# Tuning a minibinder against WrbA, step by step

The target is the multimeric flavodoxin WrbA from Bacillota.

Target sequence: MKKVLVLSGSPRKDGNSDTLCDQFIKGVEESGHSATKIYVRDCKIGSCNACYACKKNGICVQKDDMSDILQQMINADVIVLATPVYFYSMDGQMKTLIDRTLPRYTEIKDKDFYFIATAAAGKSAMERTIDSLRGFTDCLPRAHVKGVIYGAGAWQLGDIQGNKAMREAYETGKNV

Starting minibinder: QTLRERFEEYQRAFAAAETNEELRELHARVYGLYIEADREGDEEVEALAEELLGEIYGEAMARQ

Predicted structure:
Amino acid sequence: MKKVLVLSGSPRKDGNSDTLCDQFIKGVEESGHSATKIYVRDCKIGSCNACYACKKNGICVQKDDMSDILQQMINADVIVLATPVYFYSMDGQMKTLIDRTLPRYTEIKDKDFYFIATAAAGKSAMERTIDSLRGFTDCLPRAHVKGVIYGAGAWQLGDIQGNKAMREAYETGKNV
Amino acid sequence: QTLRERFEEYQRAFAAAETNEELRELHARVYGLYIEADREGDEEVEALAEELLGEIYGEAMARQ
């Protein structure tokens, strides 16, 4: 039994990338694994101030939701990073979360990662975002990116319905 | 009307679009074509529609 953590960086509940997260989770749970979804926008996560106070004991001086999220990332077997693509990059909420892993990122090890991205344009418009997410996982010990789900052409709220990425997210979640 | 003929109609409409509202409405139509092409296994039209979606979106962003 695997523990799957889904980090939804969507600025809107039920946005296109967030809806793909739900399909992924459905697949995970139907296969007998556990899934926890964190909707990042609902979390209090301050920007990293680059003070490096966390070098002393692995604890950020900011008392917010990031310490609990970090612990869940460390405990998970599988981590899903989901973001809409804005200006060819991940949204600010996902990037802020990634920056705040600094205190304990080396403890996030031996993880299987999946990326979910949505854009109003095609897949090629999302590749810079995927490369940036790979940049993060490249810093983590023995991280393996096992799949990327691209929700191409989904612009407005609800557009992802009917997109082949819905089935792909579900099937990928079944096979974690 | 074939899926290819619909694509060509939408491509001409893109060249003629004057407002961001027209571009957004056209994007929705091309998205419908994209979804239908996938369902019918028409890989050529699916790829063409995907490319046109990106062009319409890029133009809408550039025009404000």
């Amino acid at each position: 039994m695997k523990k799957v953590l889904v980090l939804s960086g969507s600025p809107r509940k039920d946005g296109n990338s967030d809806t793909l997260c739900d399909q992924f989770i459905k697949g995970v749970e139907e296969s007998g694994h556990s899934a926890t979804k964190i909707y990042v926008r609902d979390c209090k996560i301050g920007s990293c101030n680059a003070c490096y106070a966390c070098k002393k004991n692995g604890i950020c001086v900011q008392k917010d939701d990031m310490s609990d999220i970090l612990q869940q990332m460390i405990n998970a077997d599988v981590i899903v990073l989901a973001t809409p693509v804005y200006f060819y990059s991940m949204d600010g909420q996902m990037k802020t979360l990634i920056d705040r892993t600094l205190p304990r990122y080396t403890e996030i090890k031996d993880k299987d990662f999946y990326f979910i991205a949505t854009a109003a344009a095609g897949k090629s418009a999302m590749e810079r975002t995927i490369d940036s997410l790979r940049g993060f996982t490249d810093c983590l010990p023995r991280a393996h990116v096992k799949g990327v789900i691209y929700g191409a052409g989904a612009w407005q709220l609800g557009d992802i319905q009917g997109n082949k990425a819905m089935r792909e997210a579900y099937e990928t979640g079944k096979n974690v | 009307q074939t899926l290819r003929e619909r694509f060509e109609e939408y491509q001409r409409a893109f060249a003629a679009a004057e407002t961001n509202e027209e571009l957004r409405e056209l994007h929705a139509r091309v998205y419908g074509l994209y979804i239908e092409a996938d369902r019918e296994g028409d890989e050529e039209v699916e790829a063409l529609a995907e490319e046109l979606l990106g062009e319409i979106y890029g133009e809408a962003m550039a025009r404000q």

All structures and binding outcomes here are computational predictions, and none has been measured.

## Step 1: E50L

Q: What happens when E50L puts a leucine in place of a glutamate on the binder's third helix?

A: The variant is predicted to bind more weakly, so the starting design remains the baseline. Glu50 lies against target Gly122 and hydrogen-bonds to the backbone of target Lys123. Leucine's side chain cannot make that bond, which may be why the variant has no reliably predicted position on the target.

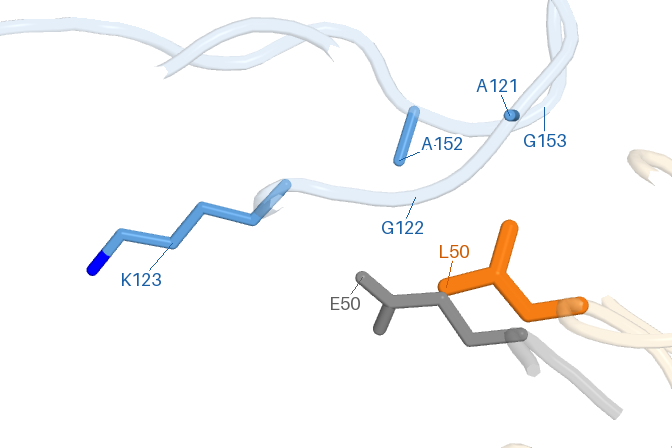
E50L, with the old side chain in gray, the new one in orange, and target residues including Gly122 and Lys123 in blue. These views use one predicted model apiece and draw its polar contacts as dashes; the description keeps to bonds found in a majority of the models.

## Step 2: D38E

Q: How does D38E, which lengthens an acidic side chain on helix 2, affect the design?

A: It comes out behind in the prediction and is dropped. Binder Asp38 rests against target Lys164, whereas the glutamate version cannot be placed with confidence. Since the charge is unchanged, side-chain length seems to matter here.

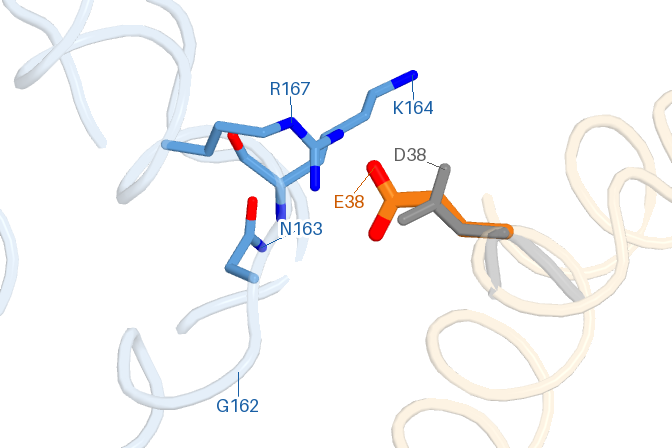
D38E, overlaid on the baseline pose, with target Gly162, Asn163, Lys164 and Arg167.

## Step 3: I35L and Y57Q

Q: What comes of pairing I35L on helix 2 with Y57Q on helix 3?

A: The pair is predicted to be tolerated, with no real gain, and the baseline stays. Binder Ile35 touches target Gly162 and Asn163, while leucine keeps only Asn163. Gln57 meets target Ala120 and Trp155, as the tyrosine does. Elsewhere, binder Met61 reaches target Phe87 and binder Tyr31 loses target Ala154, so gains and losses may cancel.

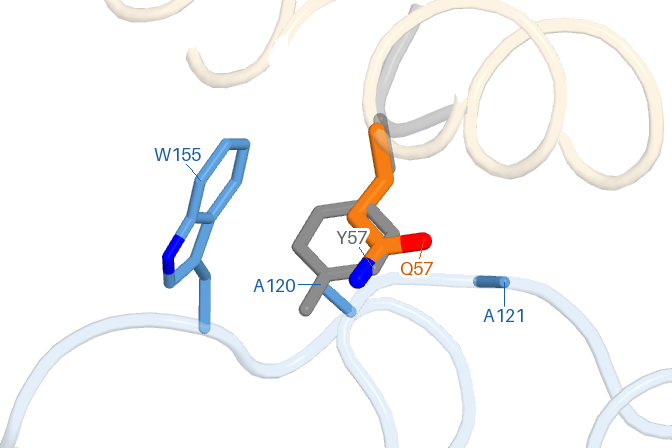
Y57Q beside target Ala120, Ala121 and Trp155.

## Step 4: L53V

Q: Does L53V, a smaller, branched side chain on helix 3, make a difference?

A: Predicted affinity is about the same, and the mutation is not kept. Binder Leu53 only grazes target Ala120 and Gly153. Valine brushes those along with target Ala121 and Gly122, without settling against any. Binder Tyr34 and Ile35 also ease away from target Ala152 and Asn163, respectively.

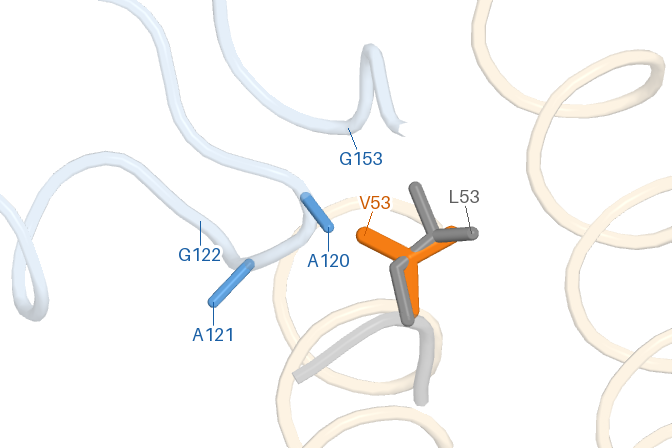
L53V among target Ala120, Ala121, Gly122 and Gly153.

## Step 5: L53F

Q: What about L53F, an aromatic ring at the same position?

A: This design is predicted to bind far more tightly and becomes the baseline. Where leucine hardly reaches the target, Phe53 presses against its Ala121, Ala152 and Gly153. These loop residues have little or no side chain, so they probably offer a shallow surface that a flat, nonpolar ring covers well. The gain comes even though binder Tyr31, Tyr34 and Ile35 lose their close contact with target Ala154, Ala152 and Asn163, respectively.

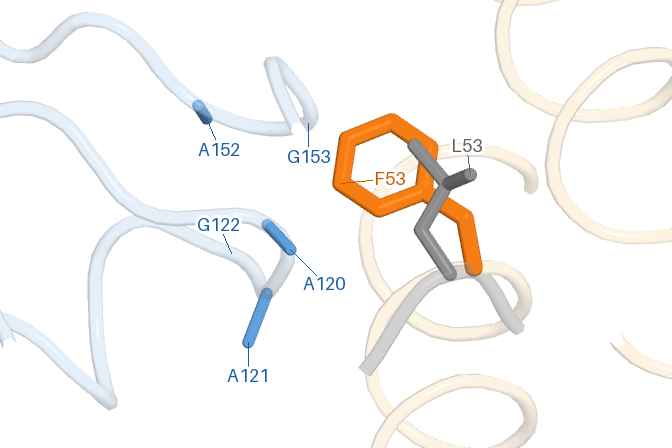
L53F with target Ala120, Ala121, Gly122, Ala152 and Gly153.

## Step 6: Y31S and D38Y

Q: How does the design fare with both Y31S and D38Y on helix 2?

A: It is far inferior by the score, and neither mutation is kept. Binder Tyr31 lies against target Gly153 and Asp159, hydrogen-bonding to the Asp159 backbone and to target Asn163. Serine replaces all this with a hydrogen bond to the Gly153 backbone. Binder Tyr38 still touches target Lys164, but lacks the salt bridge that Asp38 makes to target Arg167 in this baseline. New contacts elsewhere, with target Trp155, Gln156 and Asn163, do not compensate. Either mutation could be responsible.

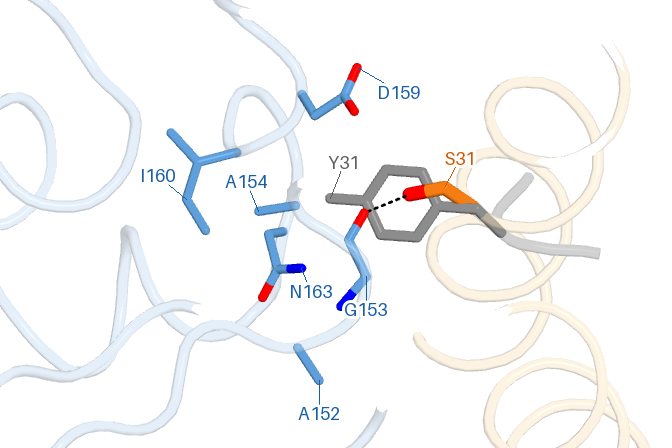
Y31S near target Gly153, Asp159 and Asn163.

## Step 7: Y31R and E50D

Q: What do Y31R on helix 2 and E50D on helix 3 do together?

A: They come out ahead in the prediction and join Phe53 in the new baseline. Binder Arg31 gives up the tyrosine's hydrogen bonds and its contact with target Gly153, but forms a salt bridge with target Asp159. The shorter Asp50 retains the contact with target Gly122 and the bond to the target's Lys123 backbone. Binder Glu46 also settles against target Lys164, and binder Ala60 against target Trp155. The new charge pair is a plausible reason for the gain, though neither mutation is tested alone.

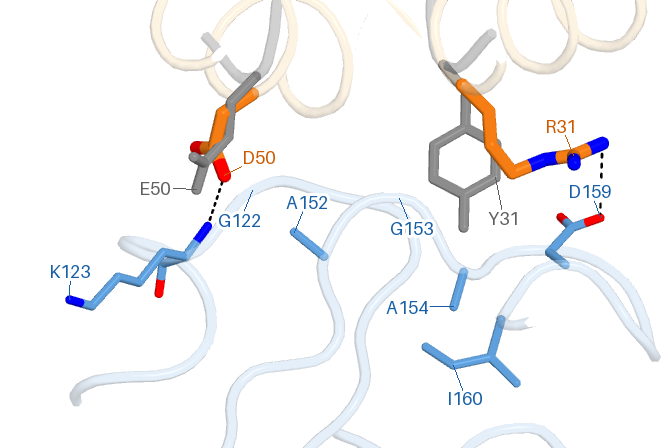
Y31R and E50D with target residues including Gly122, Lys123 and Asp159.

## Step 8: F53Y

Q: What does F53Y change by adding a hydroxyl to the binder's ring?

A: Predicted affinity is much lower, so Phe53 stays. Tyrosine keeps the contacts with target Ala121, Ala152 and Gly153 and adds Gly122, so the contacts do not explain the drop. One possibility is that the hydroxyl is partly buried without a hydrogen-bonding partner.

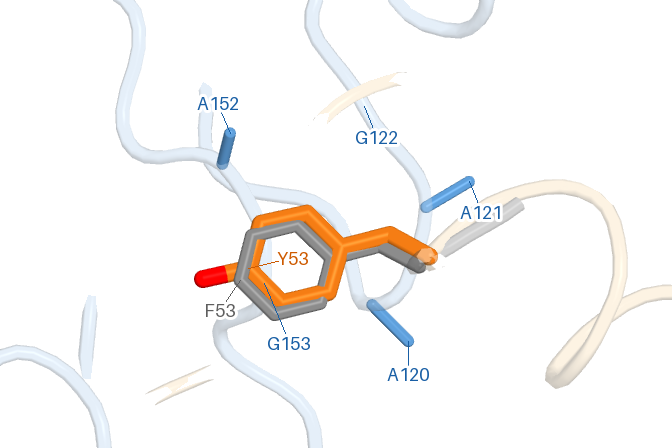
F53Y beside target Ala121, Gly122, Ala152 and Gly153.

## Step 9: F53M

Q: And F53M, which exchanges the ring for a flexible, nonpolar chain?

A: The mutation is predicted to be severely damaging and is set aside. Binder Phe53 sits against target Ala121, Ala152 and Gly153, but with methionine no trustworthy binding arrangement emerges. Being hydrophobic is apparently not enough, and the ring's shape and rigidity may be what count.

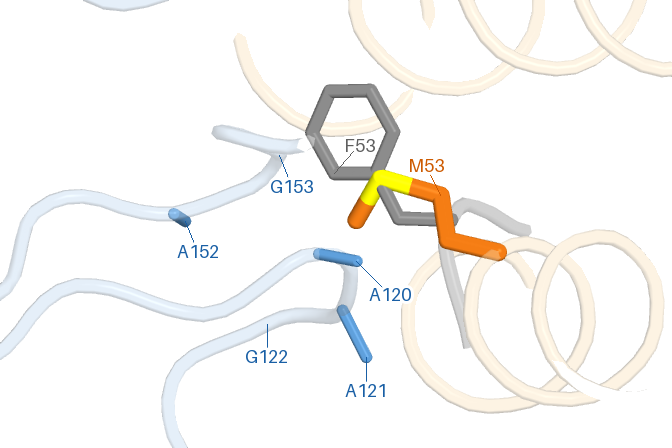
F53M with target residues including Ala121, Ala152 and Gly153.

## Step 10: D50I

Q: What follows when D50I makes this acidic position on helix 3 nonpolar?

A: The variant falls far behind in the prediction, and Asp50 is retained. Isoleucine still touches target Gly122, but the hydrogen bond to the target's Lys123 backbone disappears, and binder Glu46 no longer nestles against target Lys164. Together with step 1, this suggests that position 50 needs a hydrogen-bond acceptor.

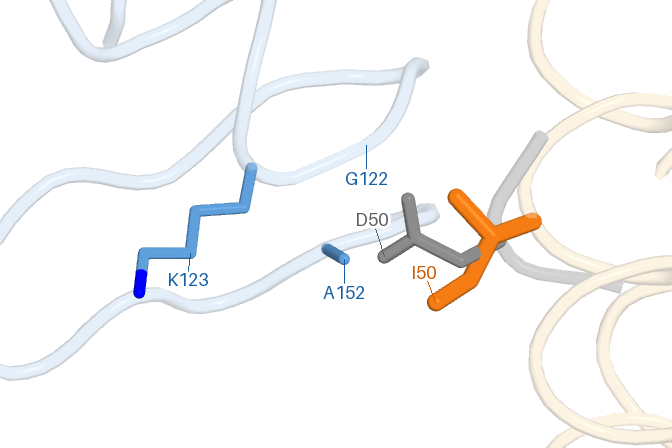
D50I next to target Gly122, Lys123 and Ala152.

## Step 11: R24Q and R31W

Q: What is the effect of replacing two helix 2 arginines through R24Q and R31W?

A: Binding is predicted to be far weaker, and both arginines stay. In the baseline, binder Arg24 leans on target Trp155 and binder Arg31 pairs with target Asp159. The variant's placement is too uncertain to read contacts from. Tryptophan cannot form the salt bridge, but the change at position 24 may contribute too.

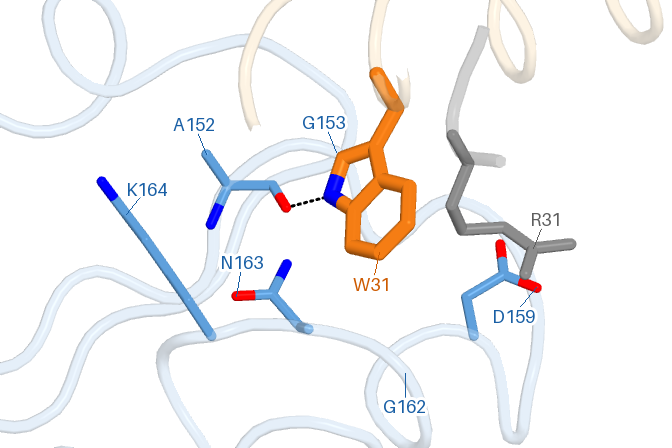
R31W near target Gly153, Asp159 and Asn163.

## Step 12: Y34L

Q: How does Y34L, a ring swapped for a leucine on helix 2, turn out?

A: By the score it is greatly inferior, leaving the baseline unchanged. Binder Tyr34 only skims target Ala152, Asn163 and Lys164, yet the leucine variant yields no dependable model of the complex. Such light contacts do not account for the loss. The ring might help position neighbouring binder side chains.

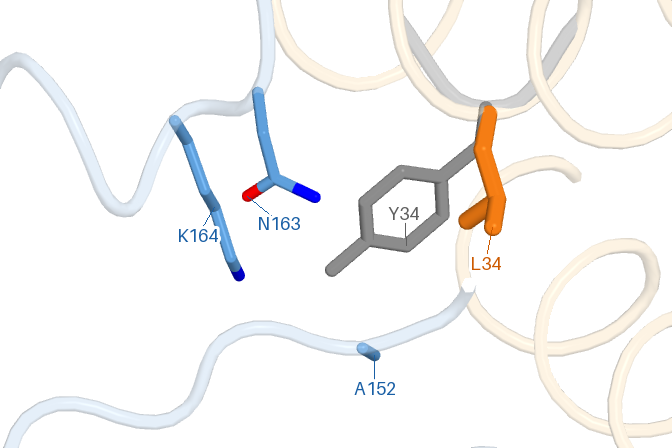
Y34L, superimposed on the baseline pose, with target Ala152, Asn163 and Lys164.

## Step 13: R31A and D50L

Q: What if R31A and D50L remove a charge from each of the binder's two contacting helices?

A: Predicted affinity drops sharply, and the pair is discarded. Alanine cannot reproduce the salt bridge to target Asp159, nor leucine the hydrogen bond to the backbone of target Lys123, and where the binder would sit is unclear. This agrees with the earlier nonpolar mutations at position 50, although the share due to R31A is unknown.

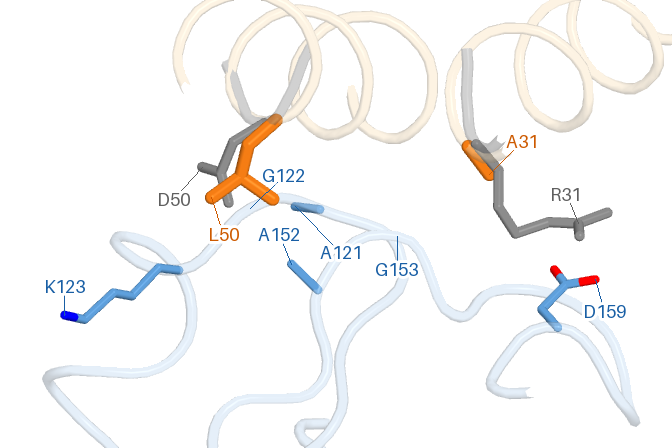
R31A and D50L, laid over the baseline pose, with target Gly122, Lys123 and Asp159.

## Step 14: R31K and F53K

Q: How do two lysines, introduced by R31K and F53K, compare with the baseline?

A: They are predicted to be highly damaging and are not carried forward. No convincing bound structure is found. Binder Lys31 could in principle still pair with target Asp159, whereas Lys53 brings a charge to the target's alanine and glycine patch. That makes F53K the likelier cause, though this step cannot separate the two.

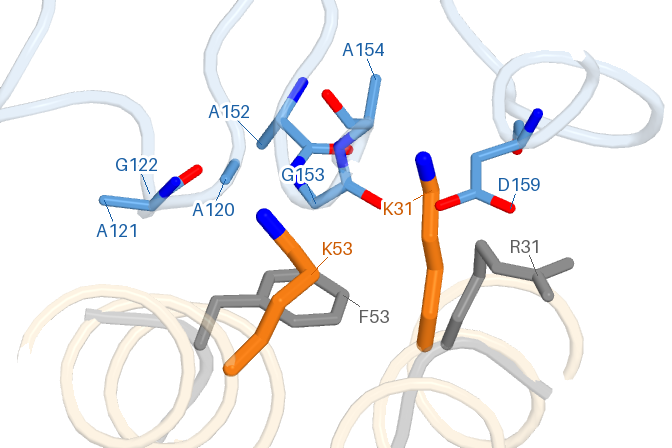
R31K and F53K, overlaid on the baseline pose, with target Ala121, Ala152, Gly153 and Asp159.

## Step 15: R31Y and F53M

Q: What happens when R31Y restores the starting tyrosine alongside F53M?

A: The design comes out far behind in the prediction, so the baseline holds. The binder shifts on the target. Its Tyr31 meets target Ala152 and Gly153 and hydrogen-bonds to target Asn163, in place of the salt bridge, while its Met53 keeps only target Ala121. Binder Tyr34 gains contacts with target Gly122, Lys123 and Ala152, but binder Ile35, Asp38 and Glu46 lose packing around target Gly162 and Lys164. Given step 9, methionine alone could explain the decline.

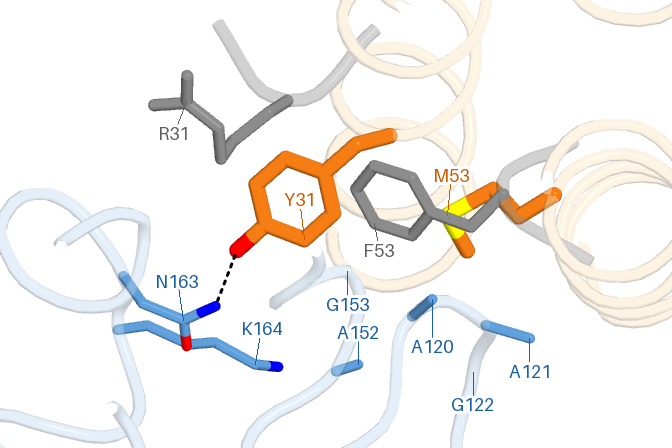
R31Y and F53M among target Ala121, Ala152, Gly153 and Asn163.

## Step 16: L23F

Q: What does a larger side chain on helix 2, from L23F, bring?

A: Predicted affinity is essentially unchanged, and Leu23 remains. Leucine and phenylalanine both make only glancing contact with target Trp155. Unlike the same swap at binder position 53, this one finds no new surface to cover.

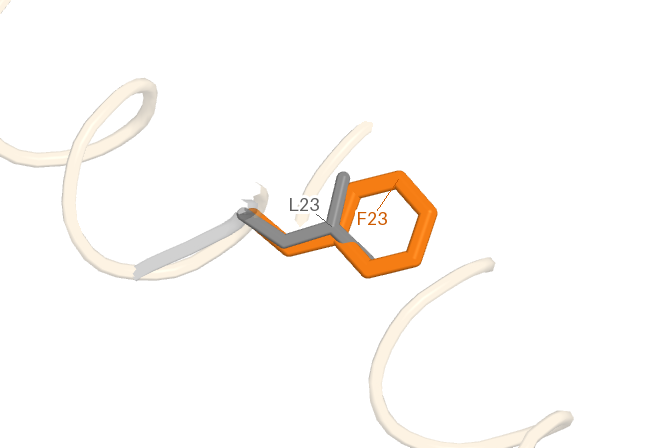
L23F, with no target residue close enough to be drawn.

## Step 17: E46Y

Q: How does E46Y, an acid traded for an aromatic on helix 3, play out?

A: The variant is predicted to bind more weakly and is not adopted. Binder Glu46 both lies along target Lys164 and forms a salt bridge with it. Tyrosine preserves only the packing, which suggests that the charge is what helps.

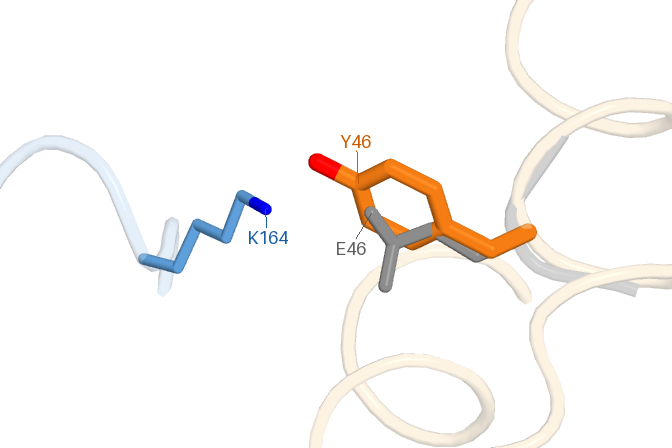
E46Y beside target Lys164.

## What this target wants from a binder

The best design overall is the baseline from step 7, carrying Y31R, E50D and L53F. It is predicted to bind far more tightly than the starting design, with a confidently modelled interface.

Final sequence: QTLRERFEEYQRAFAAAETNEELRELHARVRGLYIEADREGDEEVEALADELFGEIYGEAMARQ

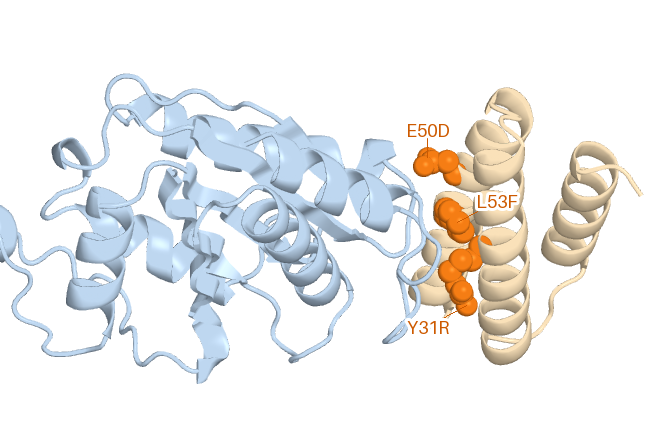
The whole final complex, with the target in pale blue, the binder in pale orange and the side chains that differ from the start as orange spheres.

The predictions most clearly favor phenylalanine at binder position 53, covering target Ala121, Ala152 and Gly153. Leucine and valine scarcely reach this patch, and tyrosine and methionine do much worse than phenylalanine.

Around that ring, they favor matched polar partners: an acid at binder position 50 for the backbone of target Lys123, glutamate at 46 for target Lys164, and aspartate over glutamate at 38 beside the same lysine. Arginine at 31 suits target Asp159, although its benefit is seen only together with E50D.

Binder Arg24, His27, Tyr57 and Ala60 gather around target Trp155, with His27 also hydrogen-bonding to the backbone of target Ala120, but their individual contributions are not isolated. The binder has some latitude at position 23, and at 35 and 57 when changed together. The predictions argue against nonpolar side chains at position 50, against giving up the charge at 46, and against assuming that a residue with faint contacts, such as binder Tyr34, is free to change.